Side-chain swaps in an antibody Fv against a polymerase beta domain protein

The starting Fv covered a mixed surface on a polymerase beta domain protein from unclassified Candidatus Dependentiae: a helical face of aromatic and polar residues, an acidic patch on the neighbouring strands, and an adjoining hydrophobic area. All structures and outcomes here were predicted rather than measured, and real binding may differ.

Target sequence: MLYWQGVSFLKGFMMTKTPFLEEIKRRLVQSFDPVEIYLFGSYAWGNPTEESDLDLLILVDKLTQKQWEAQSQGYEVLFDLNISKDIVVFPKHEFELRSANTSSLFHKIKAKGVKIYARA

Starting design: VH: EVQLVESGGGLVKPGGSLKLSCAASGFTFSLYDMSWVRQTPEKRLEWVAMIRYNGETTYYPDSVKGRFTISRDNAKNTLYLQMSSLRSEDTAMYYCARSLGLRKFNYWGQGTLVTVSA VL: DIQMTQSPASQSASLGESVTITCLASQTVEHYLAWYQQKPGKSPQLLIYAADILADGVPSRFSGSGSGTKFSFKISSLQAEDFVSYYCQQHYNGIITFGGGTKLEIK

Predicted structure:
């Protein structure tokens, strides 16, 4: 039952339920008031290692600043967490449009990503 | 607004040493990971060092490990590269680069030229 | 180390045409691939990260695609300012490596 791939998947699943991820979610929700947050990359669909990035997509209603400034805000909010992070902030509407393209990362995130937050 | 200004390049003999500096402004320097990336005369881009935002962790490729030391002074908003045991293949334009997340470079300085020649 | 093989090394094209540049990784880099533009005498500038996400201010005629080991970068409707050099860079685990570059020249 617990093969290498199964162990890596359980690791990613446990990350989504840990106090660590709940704290990340809490900070990002407070900072961005997002529509949704996805976990993507190896923690969502691969075999994470200690050196793997925690890949986060933060979907907002609209960007009120340049995208790199919004992404910098995400790094600032999480700066004291000792894990490699890759943060993308993107408008929800544009994400939906781009996810229709089956070759896009956004298509893969929508299909295989882990939605860790959705606004009620 | 974001500025990265490198200095300290010059001509040095093989086996010599040189210390590069990068002055940062326009952003909260202490929150960002920083790297040195060089471009050879053949126009190849090579990453040569990275330092975490708090200065506690550094990374190097094998080609420079043990010869180059990256450091930062967050109080002075300055990144450094101490180079020793220089070789002719270290001749390059050295850029200071800010990472957008780890390991990708969303802002680069103008570079400082290092020439290693007998 | 993950080797990046970028092709072609140079490419000629006319204004208004489209070109595609390819990077092959020696092992998977998942989606962690960036593309840079470098104008003569200037430092590189980030165009695309995570294989297909445009950086701020990058025109929509630039696009990227791919995952794993094979990646493509496309410029549609070439403008005069696009005839410069381009580099891919993997930002997957550990050591950072760049492709050898592609110089785009006007016919």
């Amino acid at each position: 039952m617990l093969y290498w791939q199964g162990v890596s998947f359980l690791k990613g699943f446990m990350m989504t339920k840990t106090p660590f991820l709940e704290e990340i979610k809490r900070r990002l929700v407070q900072s961005f008031d997002p529509v949704e947050i996805y976990l993507f990359g190896s923690y969502a669909w691969g075999n994470p290692t200690e050196e793997s990035d925690l890949d986060l997509l933060i979907l907002v209603d609209k960007l009120t600043q340049k995208q790199w400034e919004a992404q910098s805000q995400g790094y600032e909010v999480l700066f004291d967490l000792n894990i490699s992070k890759d943060i993308v902030v993107f408008p929800k509407h544009e994400f939906e449009l781009r996810s229709a393209n089956t070759s896009s990362l956004f298509h893969k995130i929508k299909a295989k990503g882990v939605k860790i937050y959705a606004r009620a | 607004e974001v500025q990265l200004v490198e200095s300290g390049g010059g001509l040095v003999k093989p086996g010599g040493s040189l210390k590069l500096s990068c002055a940062a402004s326009g952003f909260t320097f202490s929150l960002y990971d920083m790297s040195w990336v060089r471009q050879t005369p053949e126009k190849r881009l090579e990453w040569v060092a990275m330092i975490r935002y708090n200065g506690e962790t550094t990374y190097y490729p094998d080609s420079v490990k043990g010869r180059f030391t990256i450091s930062r002074d967050n109080a002075k908003n300055t990144l450094y590269l101490q180079m020793s045991s220089l070789r002719s293949e270290d001749t390059a334009m050295y850029y200071c680069a800010r990472s957008l997340g780890l390991r990708k470079f969303n802002y680069w300085g103008q570079g400082t030229l290092v020439t290693v020649s007998a | 180390d993950i080797q990046m093989t970028q092709s072609p090394a140079s490419q000629s094209a006319s204004l208004g045409e489209s070109v595609t540049i390819t990077c092959l990784a020696s092992q998977t880099v998942e989606h962690y691939l960036a593309w840079y533009q470098q104008k003569p005498g200037k430092s590189p500038q980030l165009l695309i990260y995570a294989a297909d996400i445009l950086a701020d201010g990058v025109p929509s005629r630039f696009s990227g695609s791919g995952s794993g080991t094979k990646f493509s970068f496309k410029i549609s409707s070439l403008q005069a300012e696009d005839f410069v050099s381009y580099y891919c860079q993997q930002h997957y685990n550990g050591i950072i490596t760049f492709g050898g570059g592609t110089k785009l020249e006007i016919k």

Numbering is sequential along each chain. Binder residues are labelled VH or VL, and all others belong to the target.

The first variant, VH G101D/VL Y32S, had a strongly negative predicted effect. In the starting design, the backbone of VH G101 in CDR-H3 hydrogen-bonded to Y75, and VL Y32 in CDR-L1 bonded to D55. The variant could not be placed reliably on the target, and the loss could not be assigned to either swap.

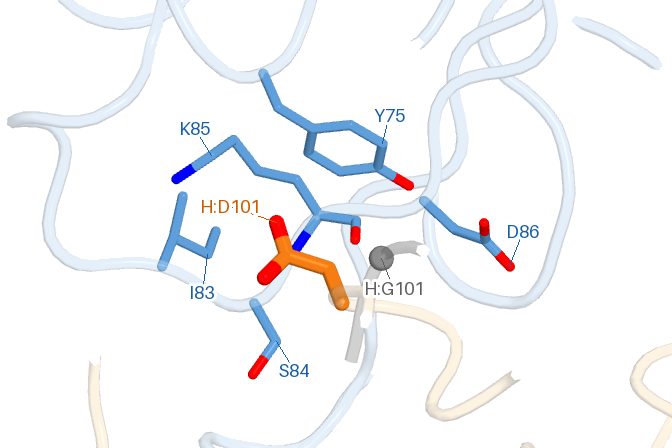
VH G101D laid onto the starting pose near target Y75, S84 and D86, with the old side chain gray, the new one orange and target residues blue. Throughout, dashed lines are the polar contacts of just the one model drawn; some don't hold up in repeat predictions, and the text doesn't count them.

VH Y32F, in CDR-H1, left predicted affinity essentially unchanged. Removing the hydroxyl cost the hydrogen bond to S72, and the salt bridge from VH R103 to D53 also disappeared, suggesting that neither was essential. The starting design remained the running best.

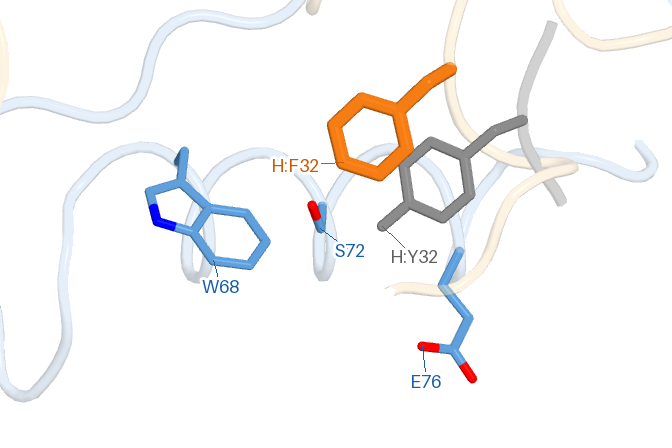
VH Y32F with target W68, S72 and E76.

VL E30R/VL D52S was predicted to diminish binding greatly and was dropped. VL E30 in CDR-L1 had made no stable contact, whereas VL D52 in CDR-L2 had rested against S104 and bonded to the L105 backbone. No dependable arrangement of the new complex emerged, leaving the cause uncertain.

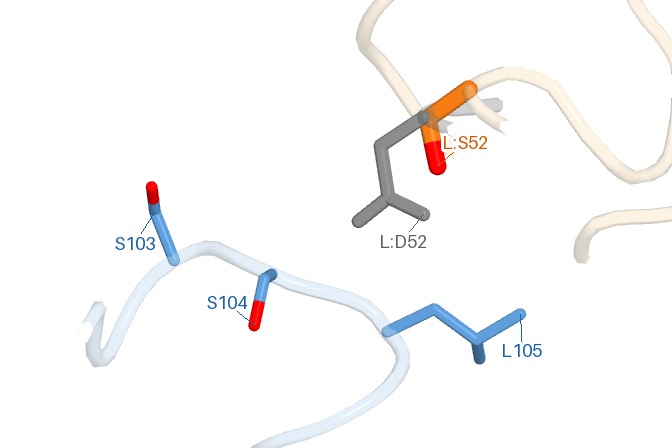
VL D52S with target S103, S104 and L105.

With VH Y32F/VH T57K, predicted affinity was higher, and the variant became the running best. The phenylalanine only grazed S72, but the lysine formed a salt bridge with E51 from a previously unengaged CDR-H2 position. Because VH Y32F alone had been neutral, the lysine probably supplied the gain.

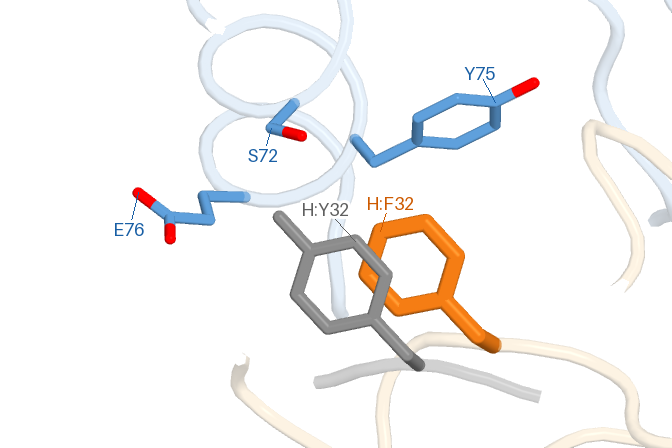
VH Y32F with target S72, Y75 and E76.

VH S30R, in CDR-H1, was predicted to boost binding and was carried forward. The serine had lacked a steady partner, while the longer, positively charged arginine reached E76 on the helical face. VH F27 and VH F32 also settled against W68, so aromatic packing may have contributed alongside the salt bridge.

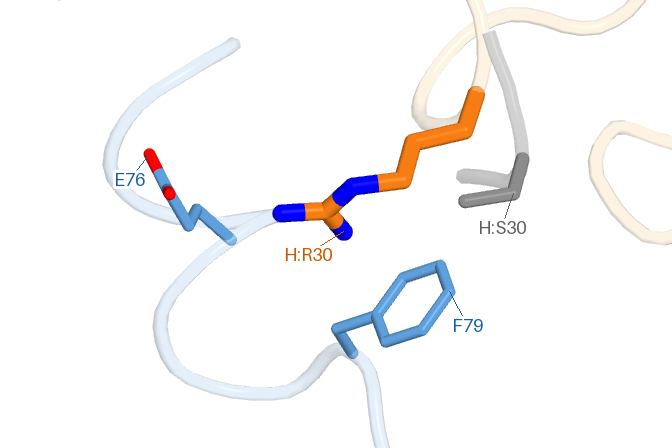
VH S30R with target E76 and F79.

The predicted effect of VH E56N/VL H31Q was neutral, and neither swap was kept. The CDR-H2 asparagine gave up a marginal contact with N82. In CDR-L1, glutamine preserved the histidine's bond to the S103 backbone and its packing against S104 and L105, but not K108. New contacts elsewhere, including a VH R103 salt bridge with D86, brought no net benefit.

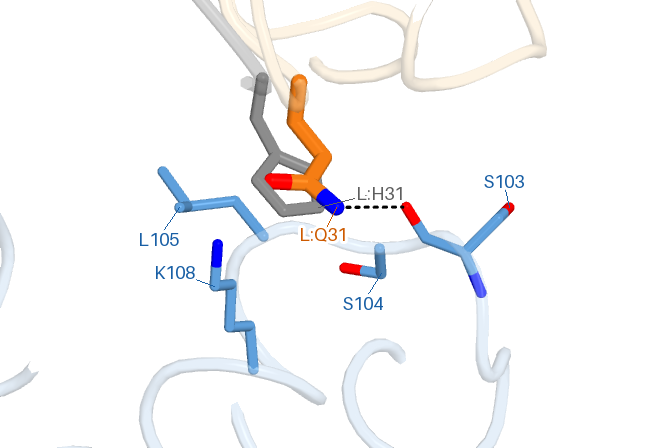
VL H31Q with target S103, S104, L105 and K108.

VH L100D, in CDR-H3, had a positive predicted effect and entered the running best. Leucine had lain against W68, Q71 and Y75; aspartate instead hydrogen-bonded to Q71 and Y75, while VH R103 gained a bond to Q67. This part of the helix apparently rewarded a partner for its amide and hydroxyl groups more than hydrophobic cover.

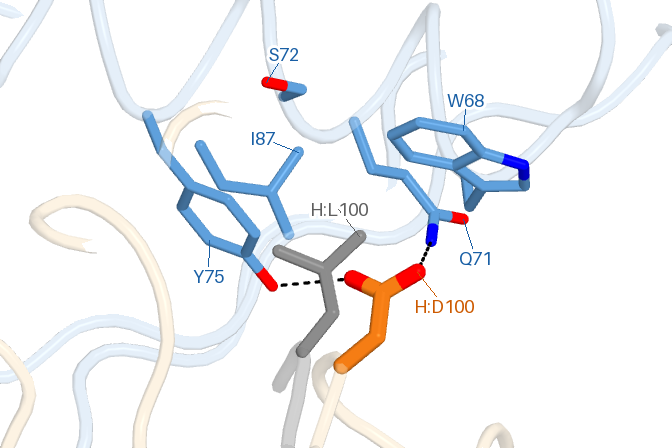
VH L100D with target W68, Q71 and Y75.

VH K104G/VL Y32R gave higher predicted affinity, and both swaps were retained. By then VL Y32 only skimmed F40, G41 and D55, whereas arginine formed salt bridges with D55 and D86. Neither residue at VH 104 held the target, though glycine may have let CDR-H3 adjust, since the backbones of VH D100 and VH L102 gained bonds to Q71 and D86, respectively. This variant did not separate the swaps' contributions.

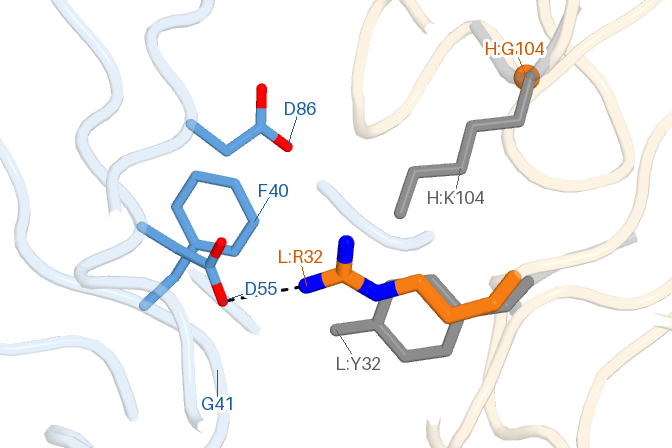
VL Y32R and VH K104G with target F40, G41, D55 and D86.

For VL R32G/VL D52T, predicted affinity was much lower, so the running best stood. Glycine abolished the salt bridges with D55 and D86, while threonine, like the aspartate before it, lay loosely near target R98 and S104. In CDR-H2, VH R52 and VH Y53 also lost their bonds to the backbones of E51 and I83. Lost charge pairing was a plausible cause, but either swap could have contributed.

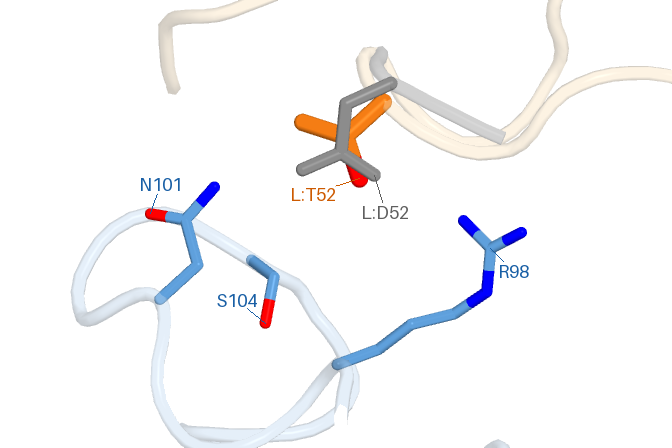
VL D52T with target R98, N101 and S104.

VL I53M/VL D56S, both in CDR-L2, made no appreciable difference to predicted binding and was set aside. Methionine covered target F90, R98 and F106 as isoleucine had, consistent with a site that accepted either hydrophobic shape. The serine lost only faint contacts with K66 and Q67.

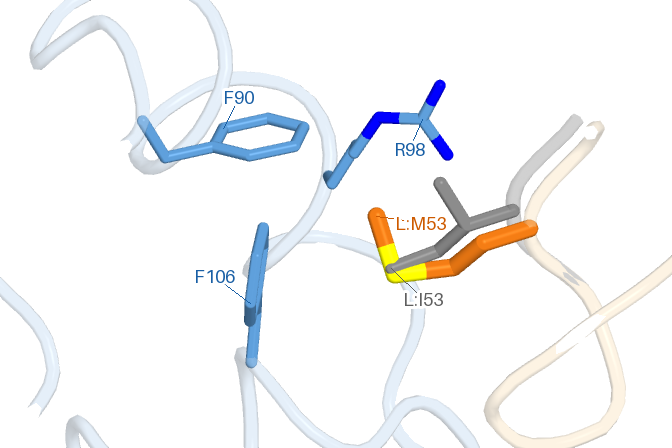
VL I53M with target F90, R98 and F106.

VL D52Y alone had a large negative predicted effect and was discarded. Tyrosine pressed against S104, which aspartate had only brushed, but the CDR-H2 bonds to the E51 and I83 backbones vanished, as did a bond from VL E30 to W45. These scattered losses suggested a shift of the whole Fv, although the aspartate's sparse contacts did not explain its importance.

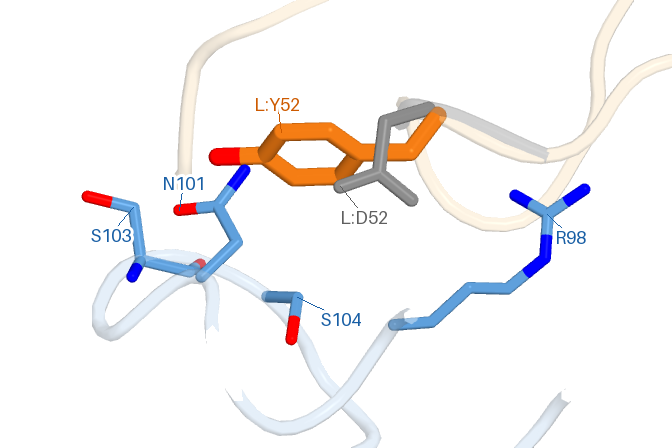
VL D52Y with target R98, N101, S103 and S104.

Predicted affinity held level with VH R30I/VH R103L, which was not adopted. Isoleucine traded the E76 salt bridge for packing against F79, and the CDR-H3 leucine lost arginine's hydrogen bonds to Q67 and Q71. New CDR-L2 bonds to target R98 and Q67 may have helped offset these losses.

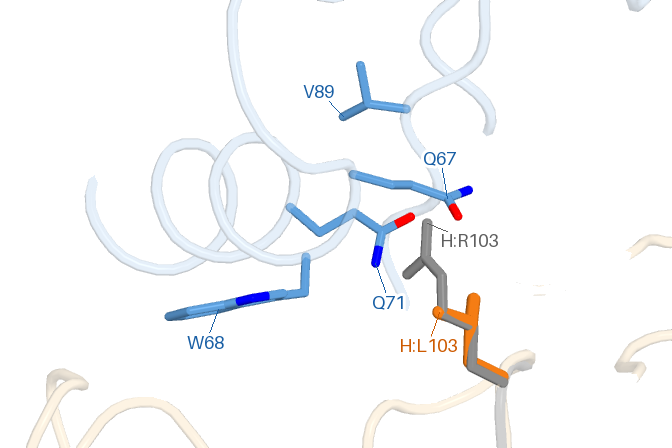
VH R103L with target Q67, W68 and Q71.

VH R103F had a neutral predicted effect, leaving the running best in place. The ring lay against Q67, Q71 and V88, and this packing apparently compensated for the arginine's hydrogen bonds to the glutamines.

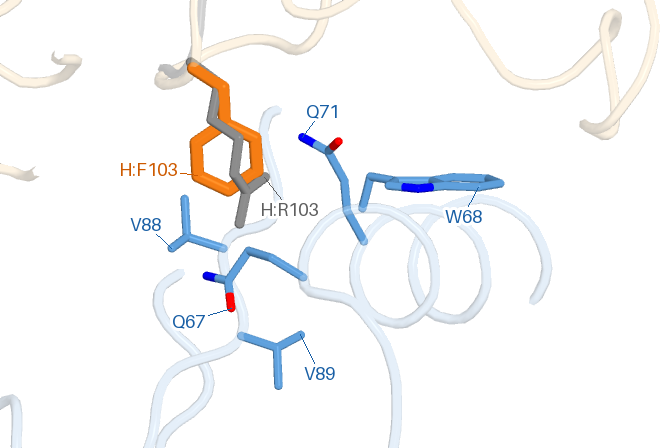
VH R103F with target Q67, Q71 and V88.

VH F27Y/VL R32Y was predicted to diminish binding and was not kept. Either aromatic residue at VH 27 in CDR-H1 contacted W68, but restoring tyrosine at VL 32 replaced the D55 and D86 salt bridges with a glancing contact to D55. The CDR-H2 bonds to E51 and I83 were again lost. The contacts pointed to the missing arginine, although that swap was not isolated.

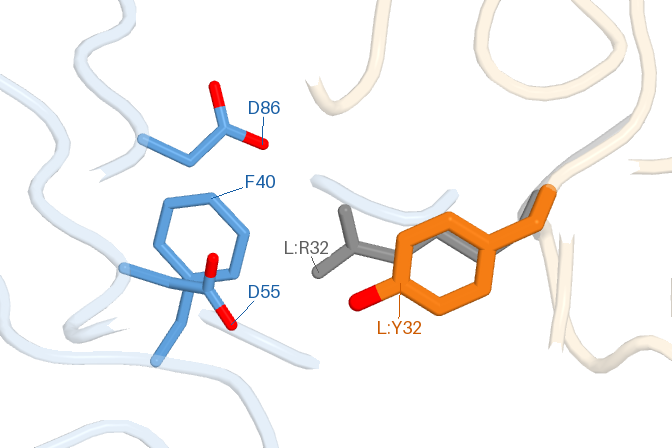
VL R32Y with target F40, D55 and D86.

VH E56S/VH R103F left predicted affinity about the same and was not carried forward. Serine dropped the slight N82 contact, and phenylalanine again exchanged hydrogen bonds for packing against Q67, Q71 and V88.

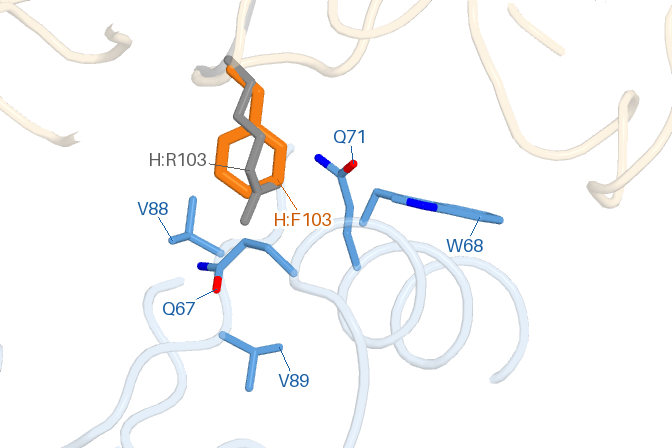
VH R103F with target Q67, W68, Q71 and V88.

The best design overall carried VH S30R/Y32F/T57K/L100D/K104G and VL Y32R, and its predicted affinity was far higher than that of the start.

Final design: VH: EVQLVESGGGLVKPGGSLKLSCAASGFTFRLFDMSWVRQTPEKRLEWVAMIRYNGEKTYYPDSVKGRFTISRDNAKNTLYLQMSSLRSEDTAMYYCARSDGLRGFNYWGQGTLVTVSA VL: DIQMTQSPASQSASLGESVTITCLASQTVEHRLAWYQQKPGKSPQLLIYAADILADGVPSRFSGSGSGTKFSFKISSLQAEDFVSYYCQQHYNGIITFGGGTKLEIK

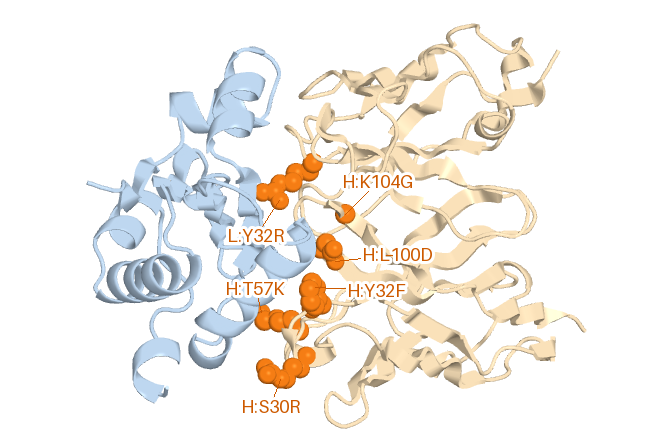
The final complex, with the target pale blue, the binder pale orange and side chains that differ from the start as orange spheres.

Overall, the predictions favored positive side chains facing the target's acidic residues, most consistently arginine at VL 32 against D55 and D86. Arginine at VH 30 and probably lysine at VH 57 also helped, although the lysine's bridge to E51 was not among the final contacts. Along the helix, they favored aspartate at VH 100 near Q71, amid hydrophobic cover of W68, Y75 and F79 from VH F27, VH L31, VH F32 and VH Y107. VH L102 and a hydrophobic residue at VL 53 covered the area of V88, F90, L105 and F106.

VH 56 and VH 103 tolerated varied chemistry. The predictions argued against replacing VL D52, particularly with tyrosine, against giving up VL R32, and against changes that cost VH R52 and VH Y53 their bonds to the target backbone. VH G101D and VL E30R remained suspect, but each was tried only alongside another swap.